The surface we want to cover is a patch on a winged helix-turn-helix transcriptional regulator from the Bacteroidota/Chlorobiota group, a protein of a family best known for binding DNA. The patch is built mostly from helices, with a few loop residues at its edges. A greasy strip runs through it, and charged side chains of both signs surround that strip. The binder is a 76-residue helical miniprotein. Everything here, structures and changes in binding alike, is a model's prediction; nothing has been measured.

The target's sequence: MPVTKKQPIKKEECTQYMLPLRDALNVLSGKWKIIILLALSMKDYRFKELQGEIDGIAAKMLSKELKELEENELIKRTVYDTMPIAIVYSITPYGKSLENVIEELRKWGLKHRKRIIKPVGGVIF
The starting binder: SEEIEAYEKEEMKDLTPEQREEGERLVAEFKANPSDENLDKIAEAYEKYKDSPAKPYFRRQYIKYMQVMAQRALLQ

On the target, the greasy strip includes Ile35, Leu38, Ala39 and Met42, with Trp32 at one end. Glu53 and Asp55 sit near that end, while Glu99, Glu103, Arg106 and Leu110 lie along another helix. The binder covers the strip mainly with its helix 4, from Arg59 to Leu74. Its helix 3 faces Arg106 and Leu110, and helix 1 reaches Met42 and Lys43. This starting design is our first baseline, and each variant is compared with the best design so far.

We begin with I4V/L74R, one swap in helix 1 and one near the end of helix 4. The variant is inferior by the score, and by a wide margin, so the baseline stays. In the baseline, the binder's Ile4 touches the target's Met42 and Lys43, and its Leu74 nestles against Lys31, Trp32 and Ile35. Neither new side chain is placed reliably by the model. A likely problem is that Arg74 brings positive charge to a greasy spot beside Lys31, but the two swaps are not separated.

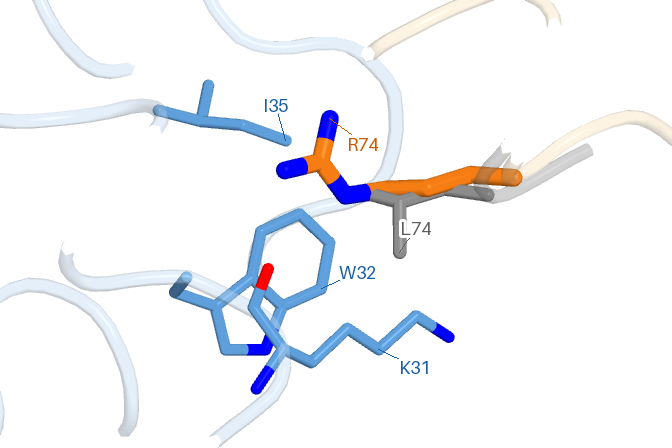
The L74R swap laid onto the earlier design's pose, with the old side chain in gray, the new one in orange and the target's Lys31, Trp32 and Ile35 in blue. Dashes in these pictures mark polar contacts in a single prediction; the description keeps to bonds found in a majority of the models.

Next comes A54G, at the start of helix 4. It is predicted to be neutral, and the baseline is unchanged. Neither Ala54 nor Gly54 makes a steady contact with the target, so the interface itself has little to lose or gain here.

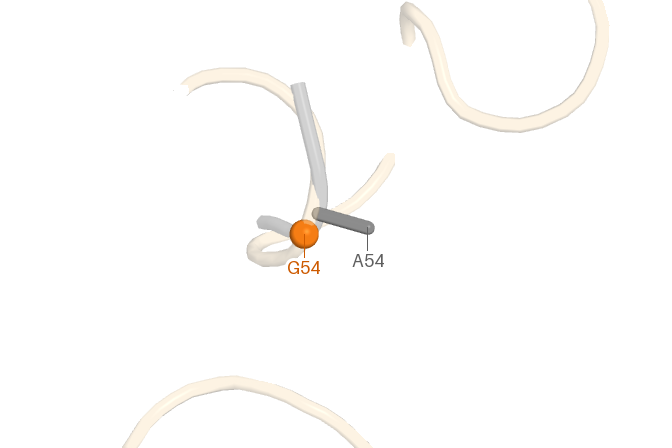
The A54G swap, with no target residue close enough to be drawn.

R60Y falls in the middle of helix 4. The predicted effect is negative, and the baseline stays. Arg60 on the binder hydrogen-bonds to the backbone of the target's Met42 and rests against that residue. The model cannot settle on a position for Tyr60. Perhaps the rigid aromatic ring fits poorly here, though without a reliable position that remains a guess.

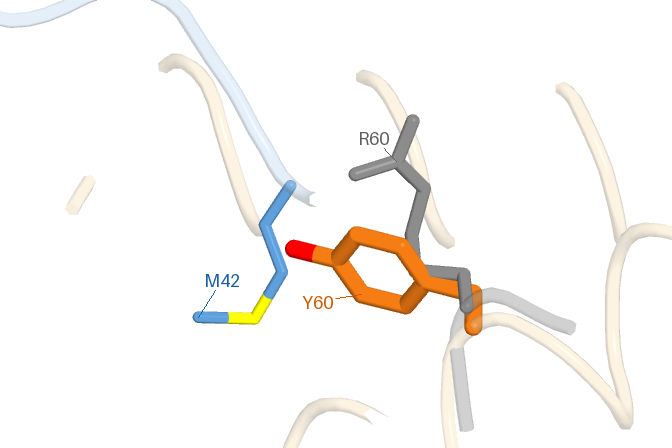
The R60Y swap beside the target's Met42.

Now helix 3, with D40T. This variant is predicted to boost binding by a large margin, and it becomes the baseline. Asp40 forms a salt bridge with the target's Arg106 and touches Leu110; Thr40 keeps only a hydrogen bond to Arg106. Around it, the binder's Asp36 gains a backbone hydrogen bond to Arg106, and Leu39 and Met66 now lie against that arginine, while Tyr62 lets go of it. Losing a salt bridge and improving is surprising. One possible reason is that Asp36 and Glu37 already supply negative charge nearby, so another acid adds repulsion within the binder.

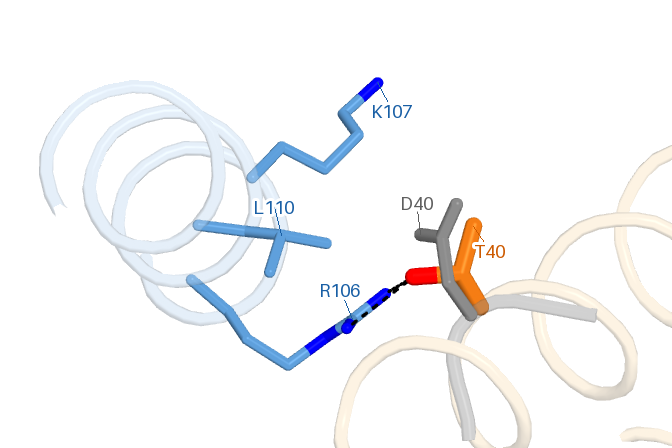
The D40T swap near the target's Arg106, Lys107 and Leu110.

Y46A, also in helix 3, is predicted to diminish binding, so the D40T design remains the baseline. Tyr46 hydrogen-bonds to the target's Glu99, and Ala46 has no steady contact at all. Elsewhere, the binder's Met66 picks up Ile102 but Ile63 loses Ser41. The simplest inference is that alanine is too small and nonpolar to replace what tyrosine offers Glu99.

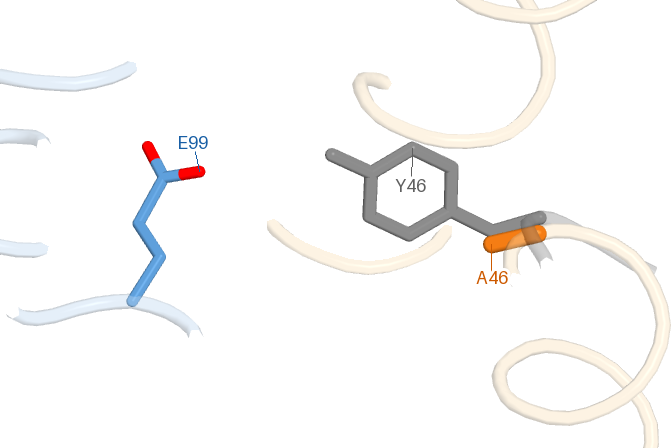
The Y46A swap beside the target's Glu99.

With R72K, on helix 4, we trade one positive side chain for another. By the score it is about level with the baseline, which stays. Neither residue has a steady target contact, and the charge is the same, so a flat result is unsurprising.

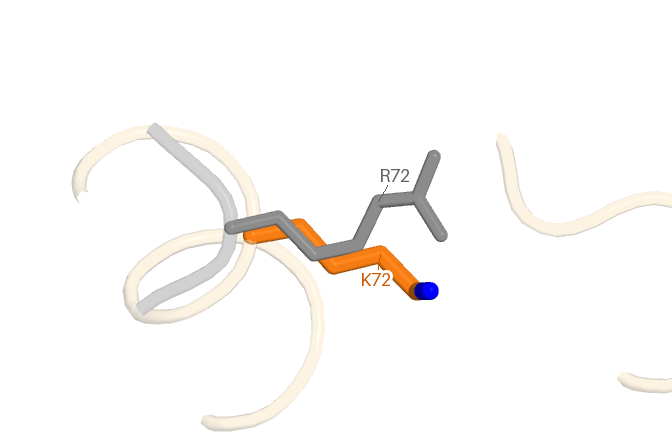
The R72K swap, with no target residue close enough to be drawn.

T40D/L74F puts the aspartate back in helix 3 and places a phenylalanine near the end of helix 4. The variant is inferior by the score and is set aside. Asp40 regains its salt bridge with the target's Arg106 and its contact with Leu110. Phe74 still touches Lys31 and Ile35, but exchanges Trp32 for Ile34, while the neighboring Leu75 moves in on Lys31, Trp32 and Ile35. Contacts from Asp36, Ile63 and Met66 are lost. The extra acid may again be unwelcome, but this pair cannot tell us what Phe74 does by itself.

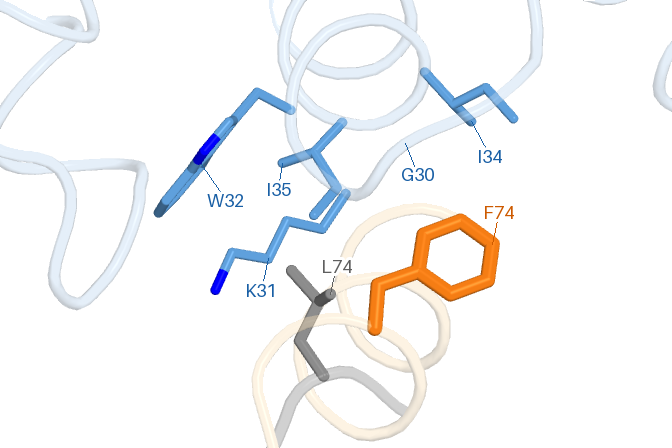
The L74F swap among the target's Gly30, Lys31, Trp32, Ile34 and Ile35.

S52T/Q71K pairs a loop swap with one on helix 4. It is superior by the score, and it becomes the baseline, now with Thr40, Thr52 and Lys71. Residue 52 has no steady target contact before or after. Gln71 touches the target's Ile35 and hydrogen-bonds to the backbone of Glu53 and Asp55; Lys71 hydrogen-bonds to the backbone of Glu53 and adds a salt bridge with its side chain. Positive charge suits this acidic corner, so Lys71 is the likelier contributor, though the swaps are not tested apart.

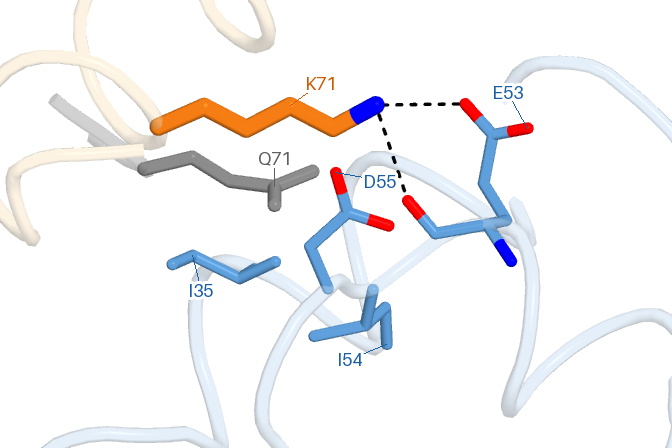
The Q71K swap near the target's Ile35, Glu53, Ile54 and Asp55.

For Y7A/K50H, one swap is in helix 1 and the other in a loop. The pair is predicted to be neutral, and the baseline holds. Tyr7 makes only marginal contact with the target's Met42 and Lys43, and Ala7 makes none that lasts. Residue 50 has no steady contact in either form. With so little touching the target, there is little to lose.

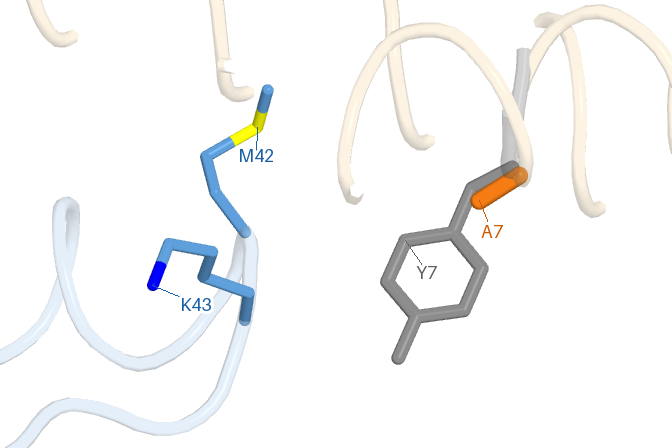
The Y7A swap near the target's Met42 and Lys43.

Q67F sits at the center of helix 4, over the greasy strip. The predicted effect is positive, and this variant becomes the baseline. Gln67 touches only Leu38 on the target. Phe67 reaches Ile35, Leu38, Ala39, Met42, Glu53 and Ile54, while Arg60, Ile63 and Lys64 on the binder give up their packing against Met42. A large, greasy ring plausibly suits this mostly hydrophobic surface better than a polar amide, and here a single swap accounts for the gain.

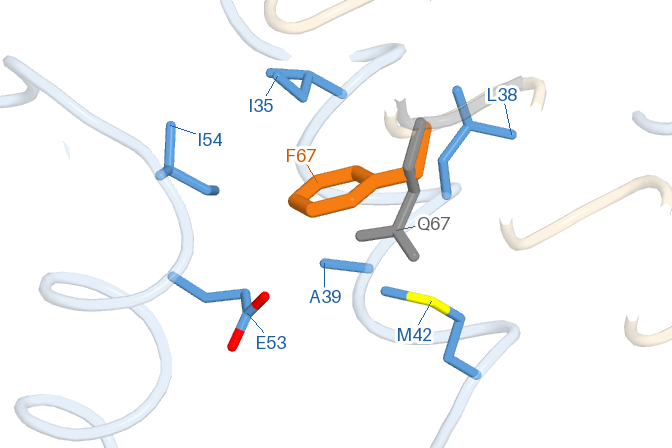
The Q67F swap among the target's Ile35, Leu38, Ala39, Met42, Glu53 and Ile54.

L39K takes us back to helix 3. It is predicted to be strongly deleterious, and the baseline stays. Leu39 lies against the target's Arg106; Lys39 has no steady contact there. Asp36 also loses its backbone hydrogen bond and salt bridge to Arg106, and the binder's Arg59 ends up near the target's Lys96, positive beside positive. The likely reason is that a lysine next to Arg106 is repelled.

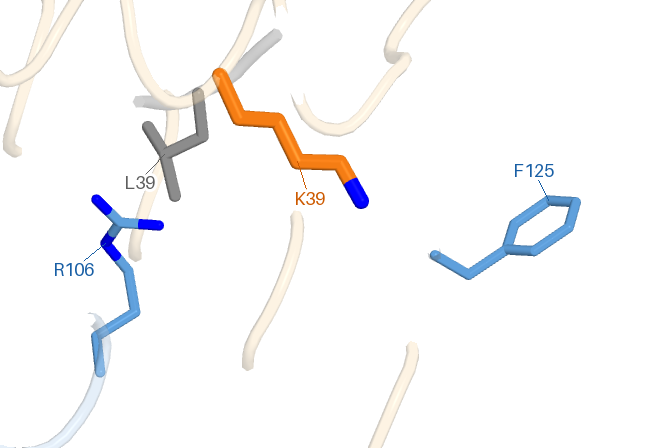
The L39K swap near the target's Arg106 and Phe125.

R60L revisits the middle of helix 4. This one is predicted to be neutral, leaving the baseline in place. Leu60 gives up the hydrogen bond to the backbone of the target's Met42 and keeps only a glancing touch. Meanwhile Ile63 and Lys64 pack against Met42 again, and Glu37 loses its salt bridge with Lys114. Those neighboring contacts may compensate, so Arg60's hydrogen bond does not look essential in this baseline.

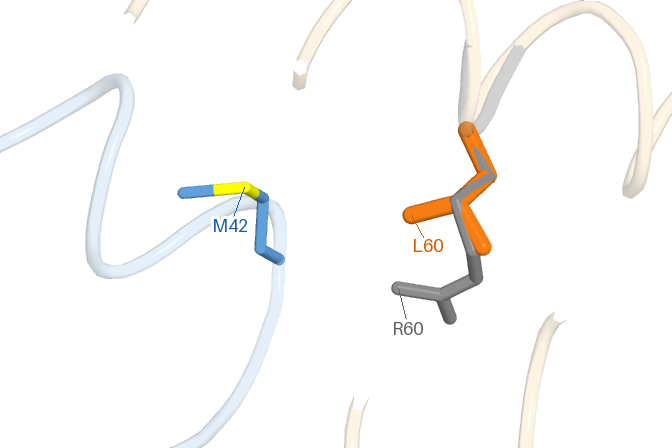
The R60L swap beside the target's Met42.

T40D now tests the aspartate alone. It is inferior by the score, so Thr40 stays. The salt bridge with the target's Arg106 returns, but Glu37 loses Lys114, Tyr46 loses its hydrogen bond to Glu99, and Tyr62 loses its own to Glu103. The binder's Glu47 also comes close to Glu103, negative beside negative. Crowded negative charge is again a reasonable inference.

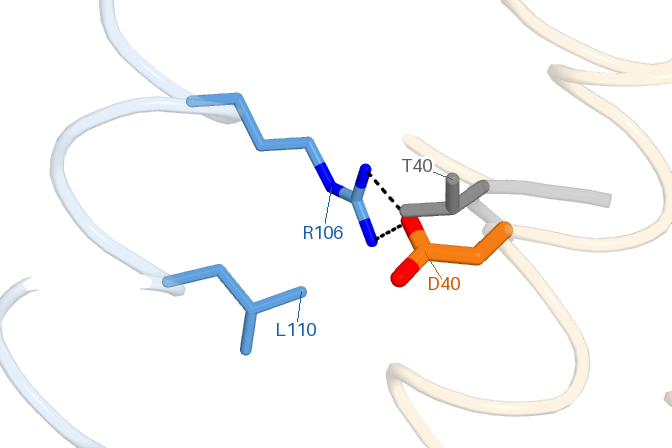
The T40D swap near the target's Arg106 and Leu110.

L74M exchanges one flexible, greasy side chain for another near the end of helix 4. The score barely distinguishes it from the baseline, which is kept. Met74 touches the same target residues as Leu74: Lys31, Trp32 and Ile35. Similar size and character probably explain the similar result.

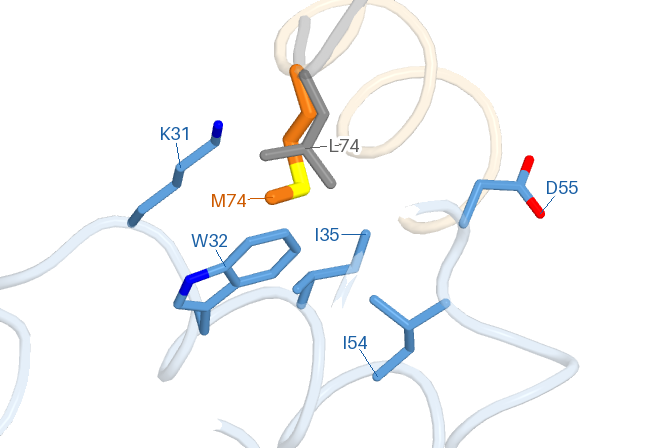
The L74M swap near the target's Lys31, Trp32, Ile35, Ile54 and Asp55.

S1A/K71E changes the binder's first residue and reverses a charge on helix 4. The pair is predicted to be deleterious, and the baseline stands. Ser1 has only a marginal contact with the target's Lys43, which Ala1 loses. Lys71 touches Ile35, hydrogen-bonds to the backbone of Glu53 and forms a salt bridge with Asp55. Glu71 keeps Ile35 and hydrogen-bonds to the backbone of Asp55, but the salt bridge is gone. A negative side chain beside Glu53 and Asp55 is probably repelled, though Ala1 could contribute.

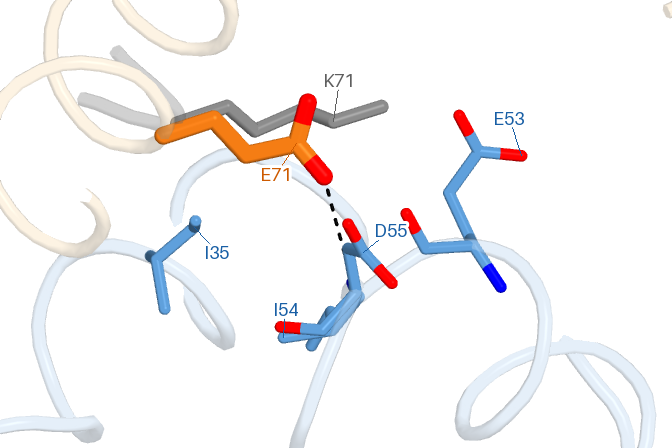
The K71E swap near the target's Ile35, Glu53, Ile54 and Asp55.

T40E offers a longer acid at the helix 3 position. It is predicted to diminish binding, and the baseline is not replaced. Glu40 forms a salt bridge with the target's Arg106 and touches Leu110, and Tyr62 regains Arg106. In return, Asp36 loses its backbone hydrogen bond and salt bridge to Arg106, and Glu37 loses Lys114. An added acid seems to compete with those already there.

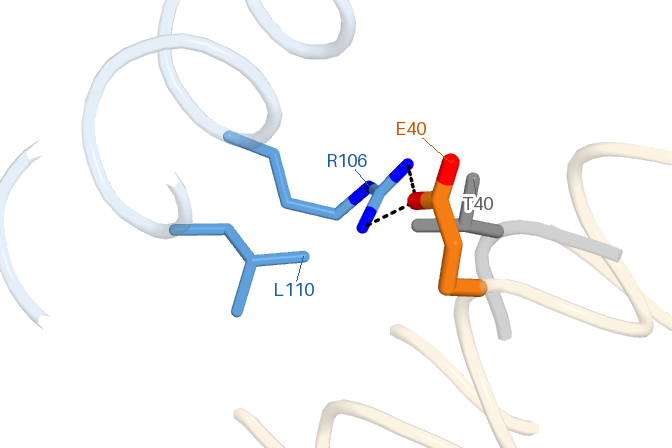
The T40E swap near the target's Arg106 and Leu110.

So the overall best is the Q67F variant, which carries D40T, S52T, Q71K and Q67F together. It is predicted to bind far better than the starting design.

The best design's sequence: SEEIEAYEKEEMKDLTPEQREEGERLVAEFKANPSDENLTKIAEAYEKYKDTPAKPYFRRQYIKYMFVMAKRALLQ

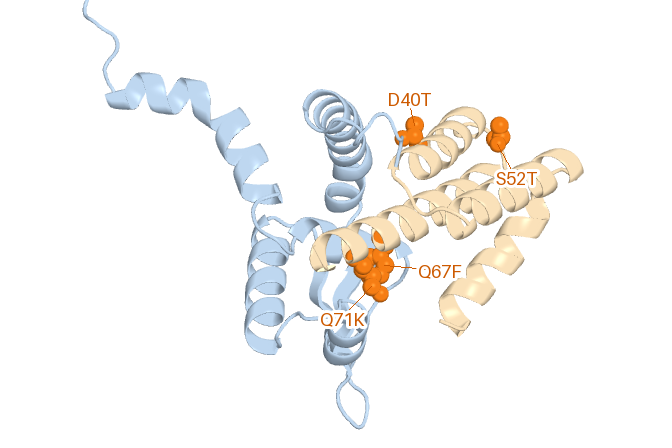
The whole complex, with the target in pale blue, the binder in pale orange and the side chains that differ from the start as orange spheres.

What, then, does this target want from a binder? The predictions favor a greasy center on helix 4. Position 67 gains from a broad aromatic ring over Ile35, Leu38, Ala39 and Met42. Position 74 does equally well with leucine or methionine against Lys31, Trp32 and Ile35; arginine and phenylalanine appear only in losing pairs, so their own effects stay open. At position 71, facing Glu53 and Asp55, the results lean toward lysine and away from glutamate, again from paired swaps.

Around the target's Arg106, position 40 favors threonine over aspartate or glutamate, even though both acids form a salt bridge. Position 39 wants greasy leucine, not lysine. Position 46 favors tyrosine, which can hydrogen-bond to Glu99, over alanine. Position 60 tolerates leucine in the later baseline, whereas tyrosine scores worse in the starting one.

The broader advice is to match the greasy strip with greasy side chains, place positive charge beside the acidic corner, and keep it away from Arg106. Nor should every possible salt bridge be added: at position 40, the predictions favor the design without one.